# Redesigning a minibinder against a TPR protein

The target is a tetratricopeptide repeat (TPR) protein from Verrucomicrobiota.

Target sequence: MSENEYISELRARWPRGWSSDQPNFEATPETIALADEAVREFPDSPKLWCMRGDLIQLASESCPHSLDDVLACYQRATEIDPQFVEAWESMGHFHSAVLDDEHTAQRFFNEAERLSGHHVA

Starting binder: MITKAEILERRMRQVEEQLDKGMVGAAGAGLMFVLSSAGPTEEVIKFAKEAIKRLKELLESGDLSEEEKAEIKEQIEEAEEALAANQ

Folding the sequences together gives this model.
Amino acid sequence: MSENEYISELRARWPRGWSSDQPNFEATPETIALADEAVREFPDSPKLWCMRGDLIQLASESCPHSLDDVLACYQRATEIDPQFVEAWESMGHFHSAVLDDEHTAQRFFNEAERLSGHHVA
Amino acid sequence: MITKAEILERRMRQVEEQLDKGMVGAAGAGLMFVLSSAGPTEEVIKFAKEAIKRLKELLESGDLSEEEKAEIKEQIEEAEEALAANQ
Repeated sequence: MSENEYISELRARWPRGWSSDQPNFEATPETIALADEAVREFPDSPKLWCMRGDLIQLASESCPHSLDDVLACYQRATEIDPQFVEAWESMGHFHSAVLDDEHTAQRFFNEAERLSGHHVA
Repeated sequence: MITKAEILERRMRQVEEQLDKGMVGAAGAGLMFVLSSAGPTEEVIKFAKEAIKRLKELLESGDLSEEEKAEIKEQIEEAEEALAANQ
């Protein structure tokens, strides 16, 4: 599959917790396996790394990946493309909501704002 | 160990603060994550309605690029579809 085909397929399988006739609150093991395959095939795609990190967070408790794996996905995306705003936003939200580390989160949100061309406070 | 409910509450609070600061990109990303991970409880519905309202206000009055405007319009549309399905 191409990079864009992976992105499209992952989006089609994305959890839709409350907007679906059959609510899907968690990424399935098959969706996680597809995300693993996607970054194996396209290891230099910051978008696919961010999508994998997001899907691991949305996975069931049976998912073999850890919270450290989520952070590593976002960090890999920023290493590939430091201008990839989505990765900085994702790290901010992860540190704020999951790690309860607002100070670190604000540094990442500020970087996302700087890269978007917005004023940083 | 933090629970999914606690994480959800923190995400919603962070989005509200970002909307207060006009940080549209981060707020939109947070809103989409909440909609992917949460069921349509009274609290989440109230949050989503307020977030949409504030995103529309920022869309009209903010100094946003055309790319940013297009992304935010898409996010608003998706969120409104979710609300309609659960109202």

Every structure and change in binding described here is a computed prediction, not a measurement.

Round 1. When A38E and P40L are introduced into the starting binder, the predicted complex is far weaker. In a binder loop, A38 grazes target G17, W18 and F25, while P40 rests against W18. The variant has no reliable docked position, possibly because the loop needs proline's rigidity. The starting design remains the incumbent, the best so far and the basis for the next swaps.

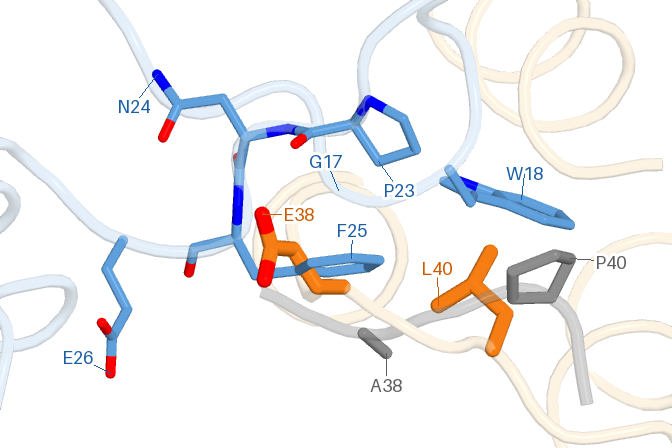
A38E and P40L, overlaid on the earlier pose near target W18 and F25, with old side chains gray, new ones orange and target residues blue. Only one of the repeated predictions is pictured each time, with dashes for its possible hydrogen bonds; the description keeps to bonds found in a majority of the models.

Round 2. The pair S36G and L83Y weakens predicted affinity and is dropped. Binder S36, in helix 2, hydrogen-bonds to target W14 and touches L58, whereas glycine only brushes them. In helix 4, tyrosine fails to keep L83's contact with target W18. The binder shifts, and its K4 loses a salt bridge to target E26.

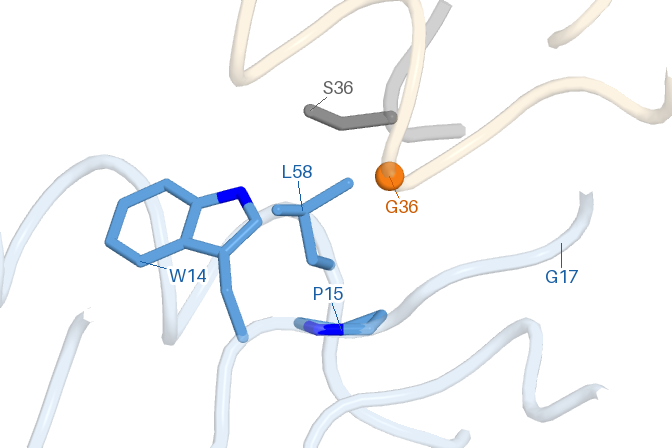
S36G beside target W14, P15, G17 and L58.

Round 3. Taken together, E17V and L64F appear to disfavor modelled binding, so the incumbent stands. Valine removes a negative charge from helix 1 near target E102, and the loop phenylalanine makes fuller contact with target H118. Both look locally helpful, but the binder shifts, giving up K4's salt bridge to target E26 and F33's contact with target Q57, which may outweigh the gains.

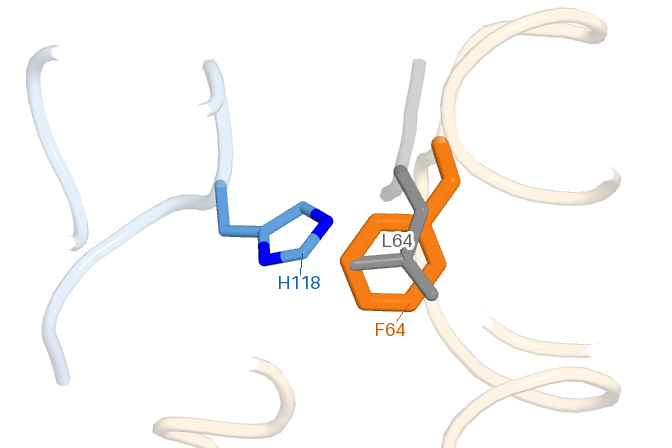
L64F beside target H118, with the old binder overlaid on the new pose.

Round 4. With K4I and S37P, predicted binding gets much worse, and neither is kept. Isoleucine cannot form binder K4's salt bridge to target E26. Binder S37 only skims target F25 and L58, but proline, lacking a backbone NH, may distort helix 2. No dependable complex emerges to separate these effects.

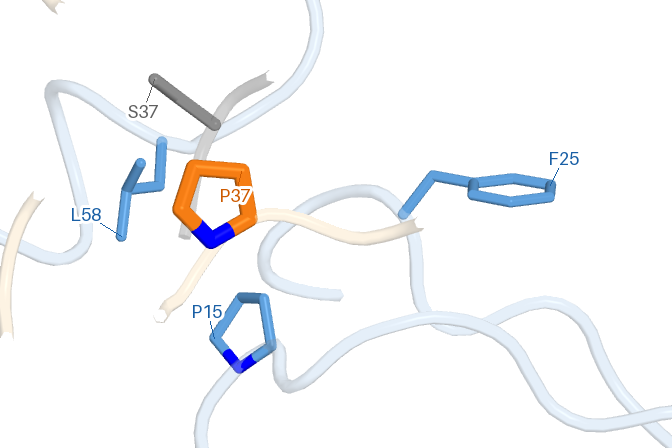
S37P near target P15, F25 and L58.

Round 5. When R11S and L35D are applied, binding is expected to weaken greatly, and both are discarded. Binder R11 hydrogen-bonds to target Q57 from helix 1, while binder L35 lies against target W18 from helix 2. The variant's placement is uncertain, but serine is probably too short for the first role and charged aspartate ill suited to the second.

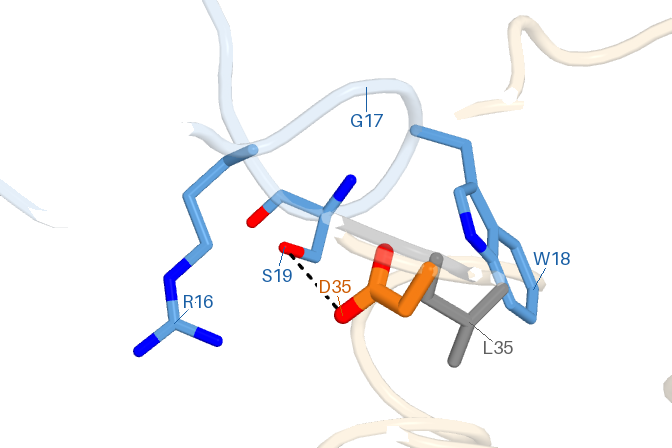
L35D beside target R16, G17, W18 and S19.

Round 6. Introducing I7M, R10W and S37R makes the predicted complex far weaker, leaving the incumbent in place. In helix 1, I7 touches target V98, and R10 both pairs with target D100 and hydrogen-bonds to the backbone of A97. Tryptophan cannot supply that charge, although three swaps and no trustworthy structure leave the cause open.

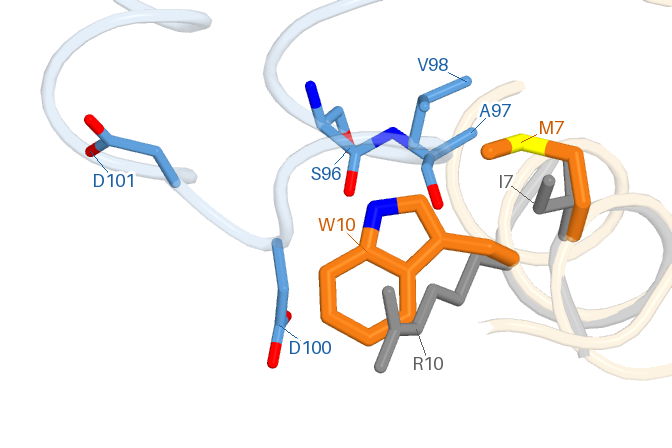
R10W and I7M, overlaid on the earlier pose near target A97, V98 and D100.

Round 7. The pair R10K and A26Y sharply lowers predicted affinity and is set aside. Lysine keeps the charge facing target D100 but has less hydrogen-bonding capacity than arginine. Binder A26, in helix 2, touches target F109 and sits close enough for its backbone to bond to target E89 and H93. Tyrosine may not fit there, though the variant docks too uncertainly to tell.

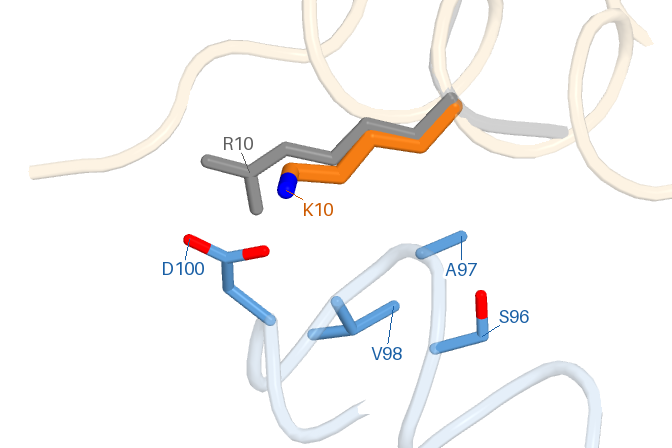
R10K, overlaid on the earlier pose near target A97 and D100.

Round 8. Together, L35V and I45V appear to strongly disfavor modelled binding, and the incumbent stays. Binder L35 and I45 meet target W18 from helices 2 and 3. Each valine is still hydrophobic but one carbon smaller, and no convincing complex forms, suggesting that the fit around this tryptophan depends on shape as well as hydrophobicity.

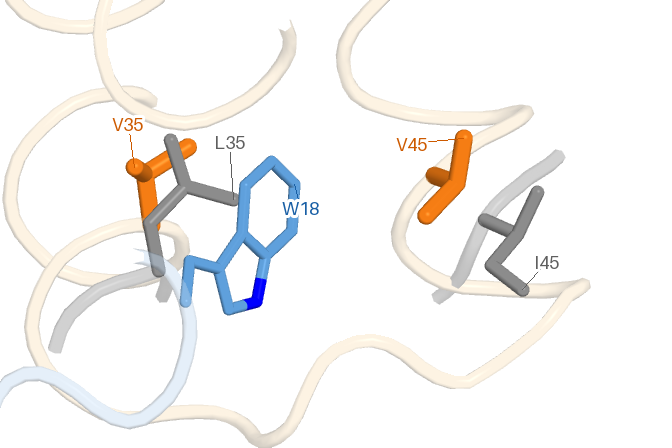
L35V and I45V around target W18.

Round 9. As for R10L and E17I, predicted binding gets much worse, and both are dropped. Isoleucine removes the like charge near target E102, but leucine cannot reproduce binder R10's polar links to target A97 and D100. That loss is a plausible cause, although the variant's position is unresolved.

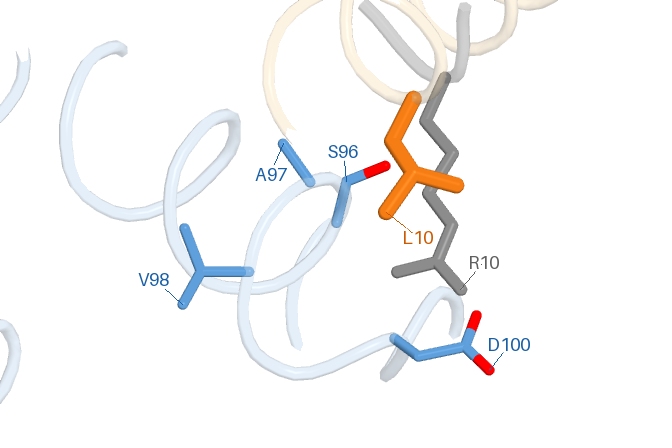
R10L beside target S96, A97, V98 and D100.

Round 10. Applying Q18Y and A82Y is expected to weaken binding greatly, so neither is retained. Binder Q18, in helix 1, lightly touches target H93 and F109, while A82, in helix 4, sits against target W18. The variant cannot be placed reliably, perhaps because one or both rings crowd the interface.

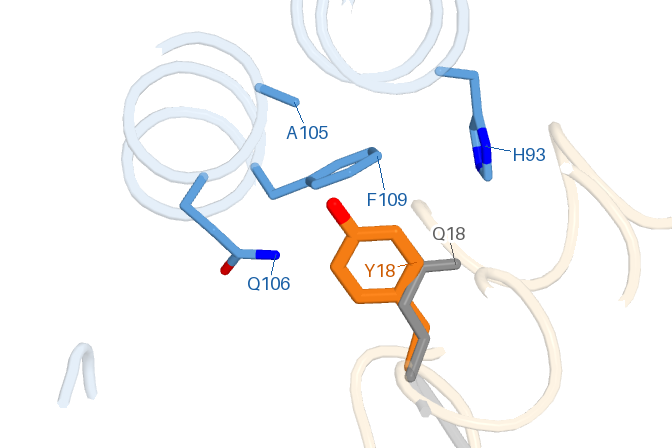
Q18Y, overlaid on the earlier pose near target H93, Q106 and F109.

Round 11. When T3S and A26G are introduced, the predicted complex is tighter, and this design becomes the incumbent. Binder position 3 makes no lasting contact before or after. Glycine gives up alanine's contact with target F109 but keeps the backbone bonds to E89 and H93. Binder G30 gains a backbone hydrogen bond to target H93, and binder K21 bonds to target Q106. Removing the methyl group may let helix 2 seat better.

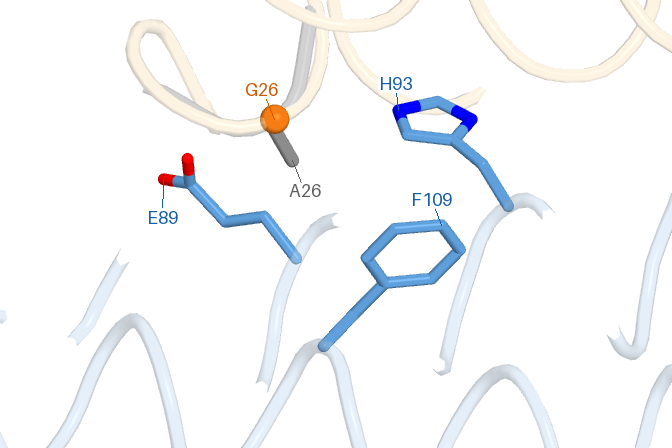
A26G beside target E89, H93 and F109.

Round 12. The pair Q14A and L64V leaves predicted affinity about as it is and is not adopted. Alanine loses the hydrogen bonds from binder Q14, in helix 1, to target S96 and E102, and valine loses a faint contact with target H118. Those bonds may bring little net benefit, since polar groups must shed water to form them.

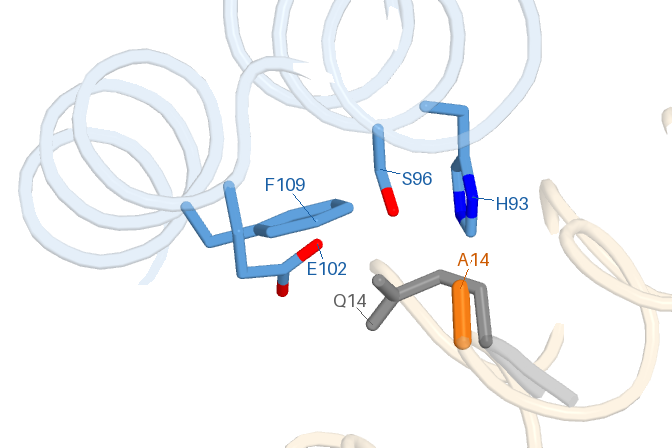
Q14A near target H93, S96, E102 and F109.

Round 13. As a set, L35E, S36N and N86S appear to strongly disfavor modelled binding and are rejected. Binder L35 touches target W18, binder N86 bonds to that residue's backbone, and binder S36 bonds to target W14 and P15. No reliable arrangement is found. As in round 5, a carboxylate beside W18 may be costly.

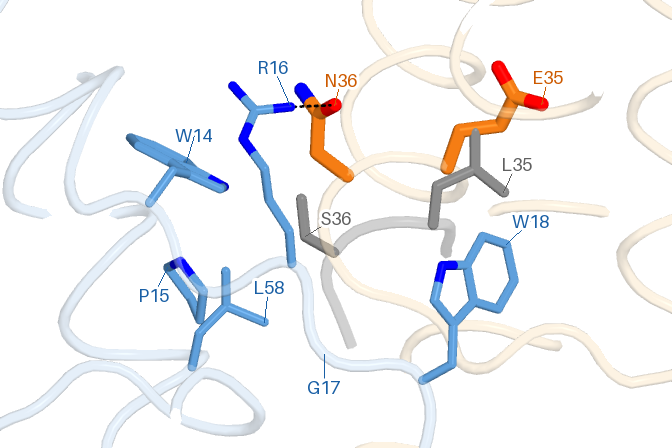
S36N and L35E near target W14, P15, W18 and L58.

Round 14. With F33M and G39E, predicted binding gets better, and both join the incumbent. In helix 2, methionine keeps phenylalanine's contacts with target D54, Q57 and L58 while releasing H93. In the following loop, glutamate lies against target F25, which glycine hardly reached, and binder P40 now meets that ring too. Methionine's flexibility or the fuller cover of F25 could explain the gain.

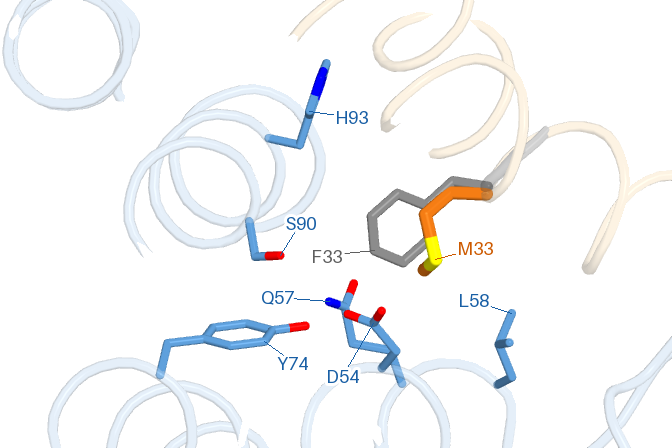
F33M among target D54, Q57, L58 and H93.

Round 15. When G30P and E78Q are applied, binding is expected to weaken greatly, and the incumbent holds. Proline touches target H93 but loses glycine's backbone hydrogen bond to it and may strain helix 2. Binder position 78 only brushes target R16 before and after, making proline the likelier cause. Binder K4's salt bridge to target E26 also disappears.

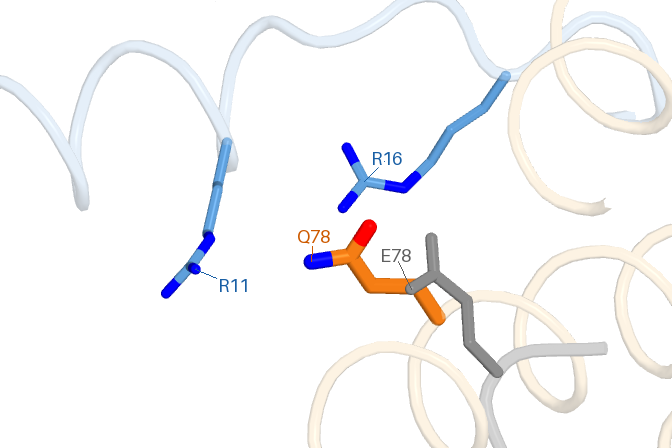
E78Q near target R11 and R16.

Round 16. Introducing R10K, Q14E and P40L makes the predicted complex far weaker, and none is kept. Lysine preserves the salt bridge to target D100 but loses the bond to A97's backbone, hinting that charge alone cannot replace arginine. Glutamate puts a like charge beside target E102, and leucine retains target W18 but loses F25. Any of these could contribute.

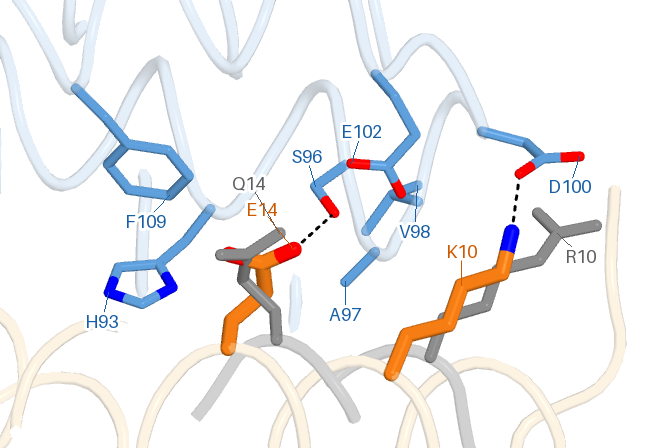
Q14E and R10K near target S96, A97, D100 and E102.

Round 17. The combination of G26A, S36Q and I45K lowers predicted affinity and is discarded. Alanine regains target F109, while glutamine keeps a hydrogen bond to target W14 but leaves L58. Lysine still touches target W18, though it brings a charge into a hydrophobic cluster. Poorer nonpolar packing at these last two sites may be responsible.

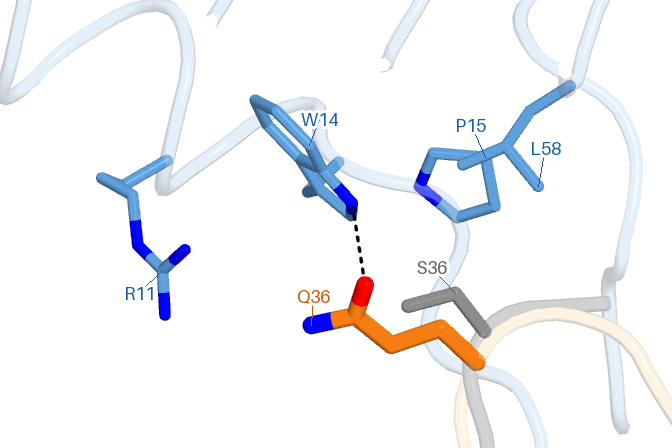
S36Q beside target R11, W14, P15 and L58.

Round 18. Taken together, Q14V and Q18S appear to strongly disfavor modelled binding, so the incumbent remains. Valine loses the bonds to target S96 and E102, and serine trades contact with target F109 for a bond to H93. Because round 12 gives up the same Q14 bonds without evident cost, likelier causes are valine's poor fit in a helix or the change at position 18. Binder R10 and G30 also lose their bonds to target A97 and H93, respectively.

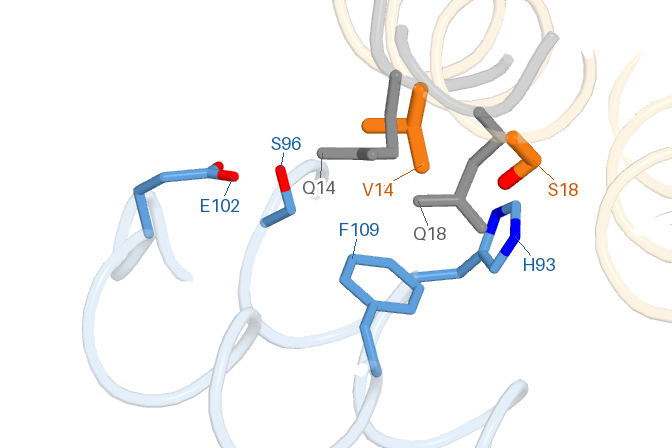
Q14V and Q18S near target H93, S96, E102 and F109.

Round 19. With I2P, S36A and E71R, predicted binding gets better, and all three enter the incumbent. Proline settles against target V98, and binder M1 meets target L67 and V98. Alanine gives up the bond to target W14 but keeps L58 and suits a helix. In helix 4, where E71 had no stable partner, arginine touches target E86 and forms a salt bridge with E89, complementing an acidic patch. The gain cannot be assigned to one swap.

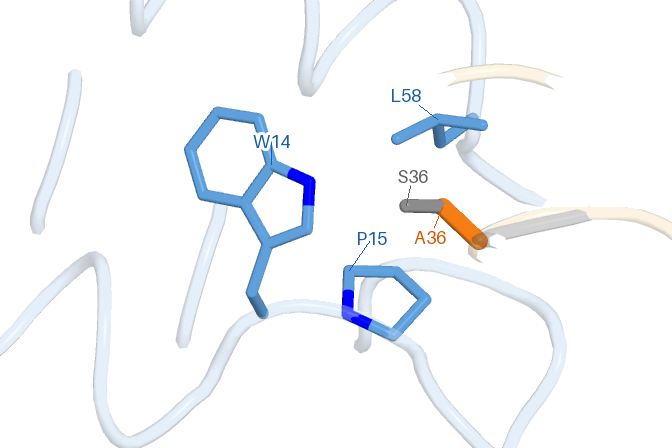
S36A beside target W14, P15 and L58.

The best design carries I2P, T3S, A26G, F33M, S36A, G39E and E71R. It is predicted to bind far better than the start, with a confidently modelled interface.

Final binder: MPSKAEILERRMRQVEEQLDKGMVGGAGAGLMMVLASAEPTEEVIKFAKEAIKRLKELLESGDLSEEEKARIKEQIEEAEEALAANQ

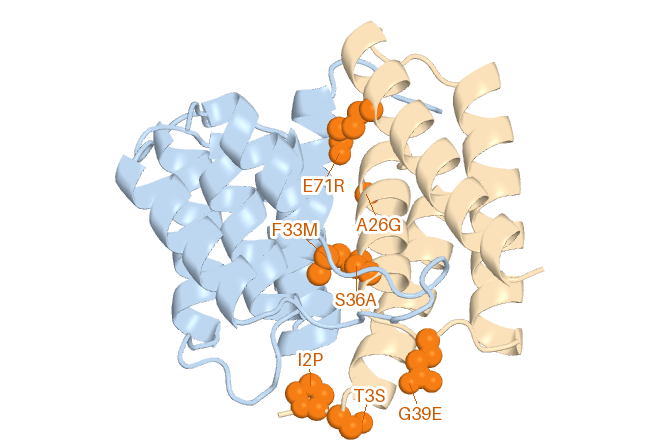
The final complex, with the target pale blue, the binder pale orange and side chains that differ from the start as orange spheres.

The predictions favor a binder that surrounds target W18 with closely fitting nonpolar side chains, here L35, P40, V44, I45, A82 and L83, supported by a hydrogen bond from N86. In helix 1 they favor arginine at position 10 for target A97 and D100, and lysine at position 4 for target E26. Helix 2 does best with glycines at 26 and 30, where its backbone meets target H93, and with flexible M33 and small A36 against target L58. At the edges, the favored design sets P2 against target V98, E39 against target F25 and positive R71 beside target E89.

Since the swaps come in groups, these individual preferences remain inferences. The predictions argue against adding charge or changing side-chain size around target W18, replacing binder R10, and putting proline in helix 2 or bulk at position 26. They are more forgiving about the side-chain hydrogen bonds of binder Q14 and S36, but at both positions alanine is the only replacement tried that appears in a design faring at least as well as the incumbent.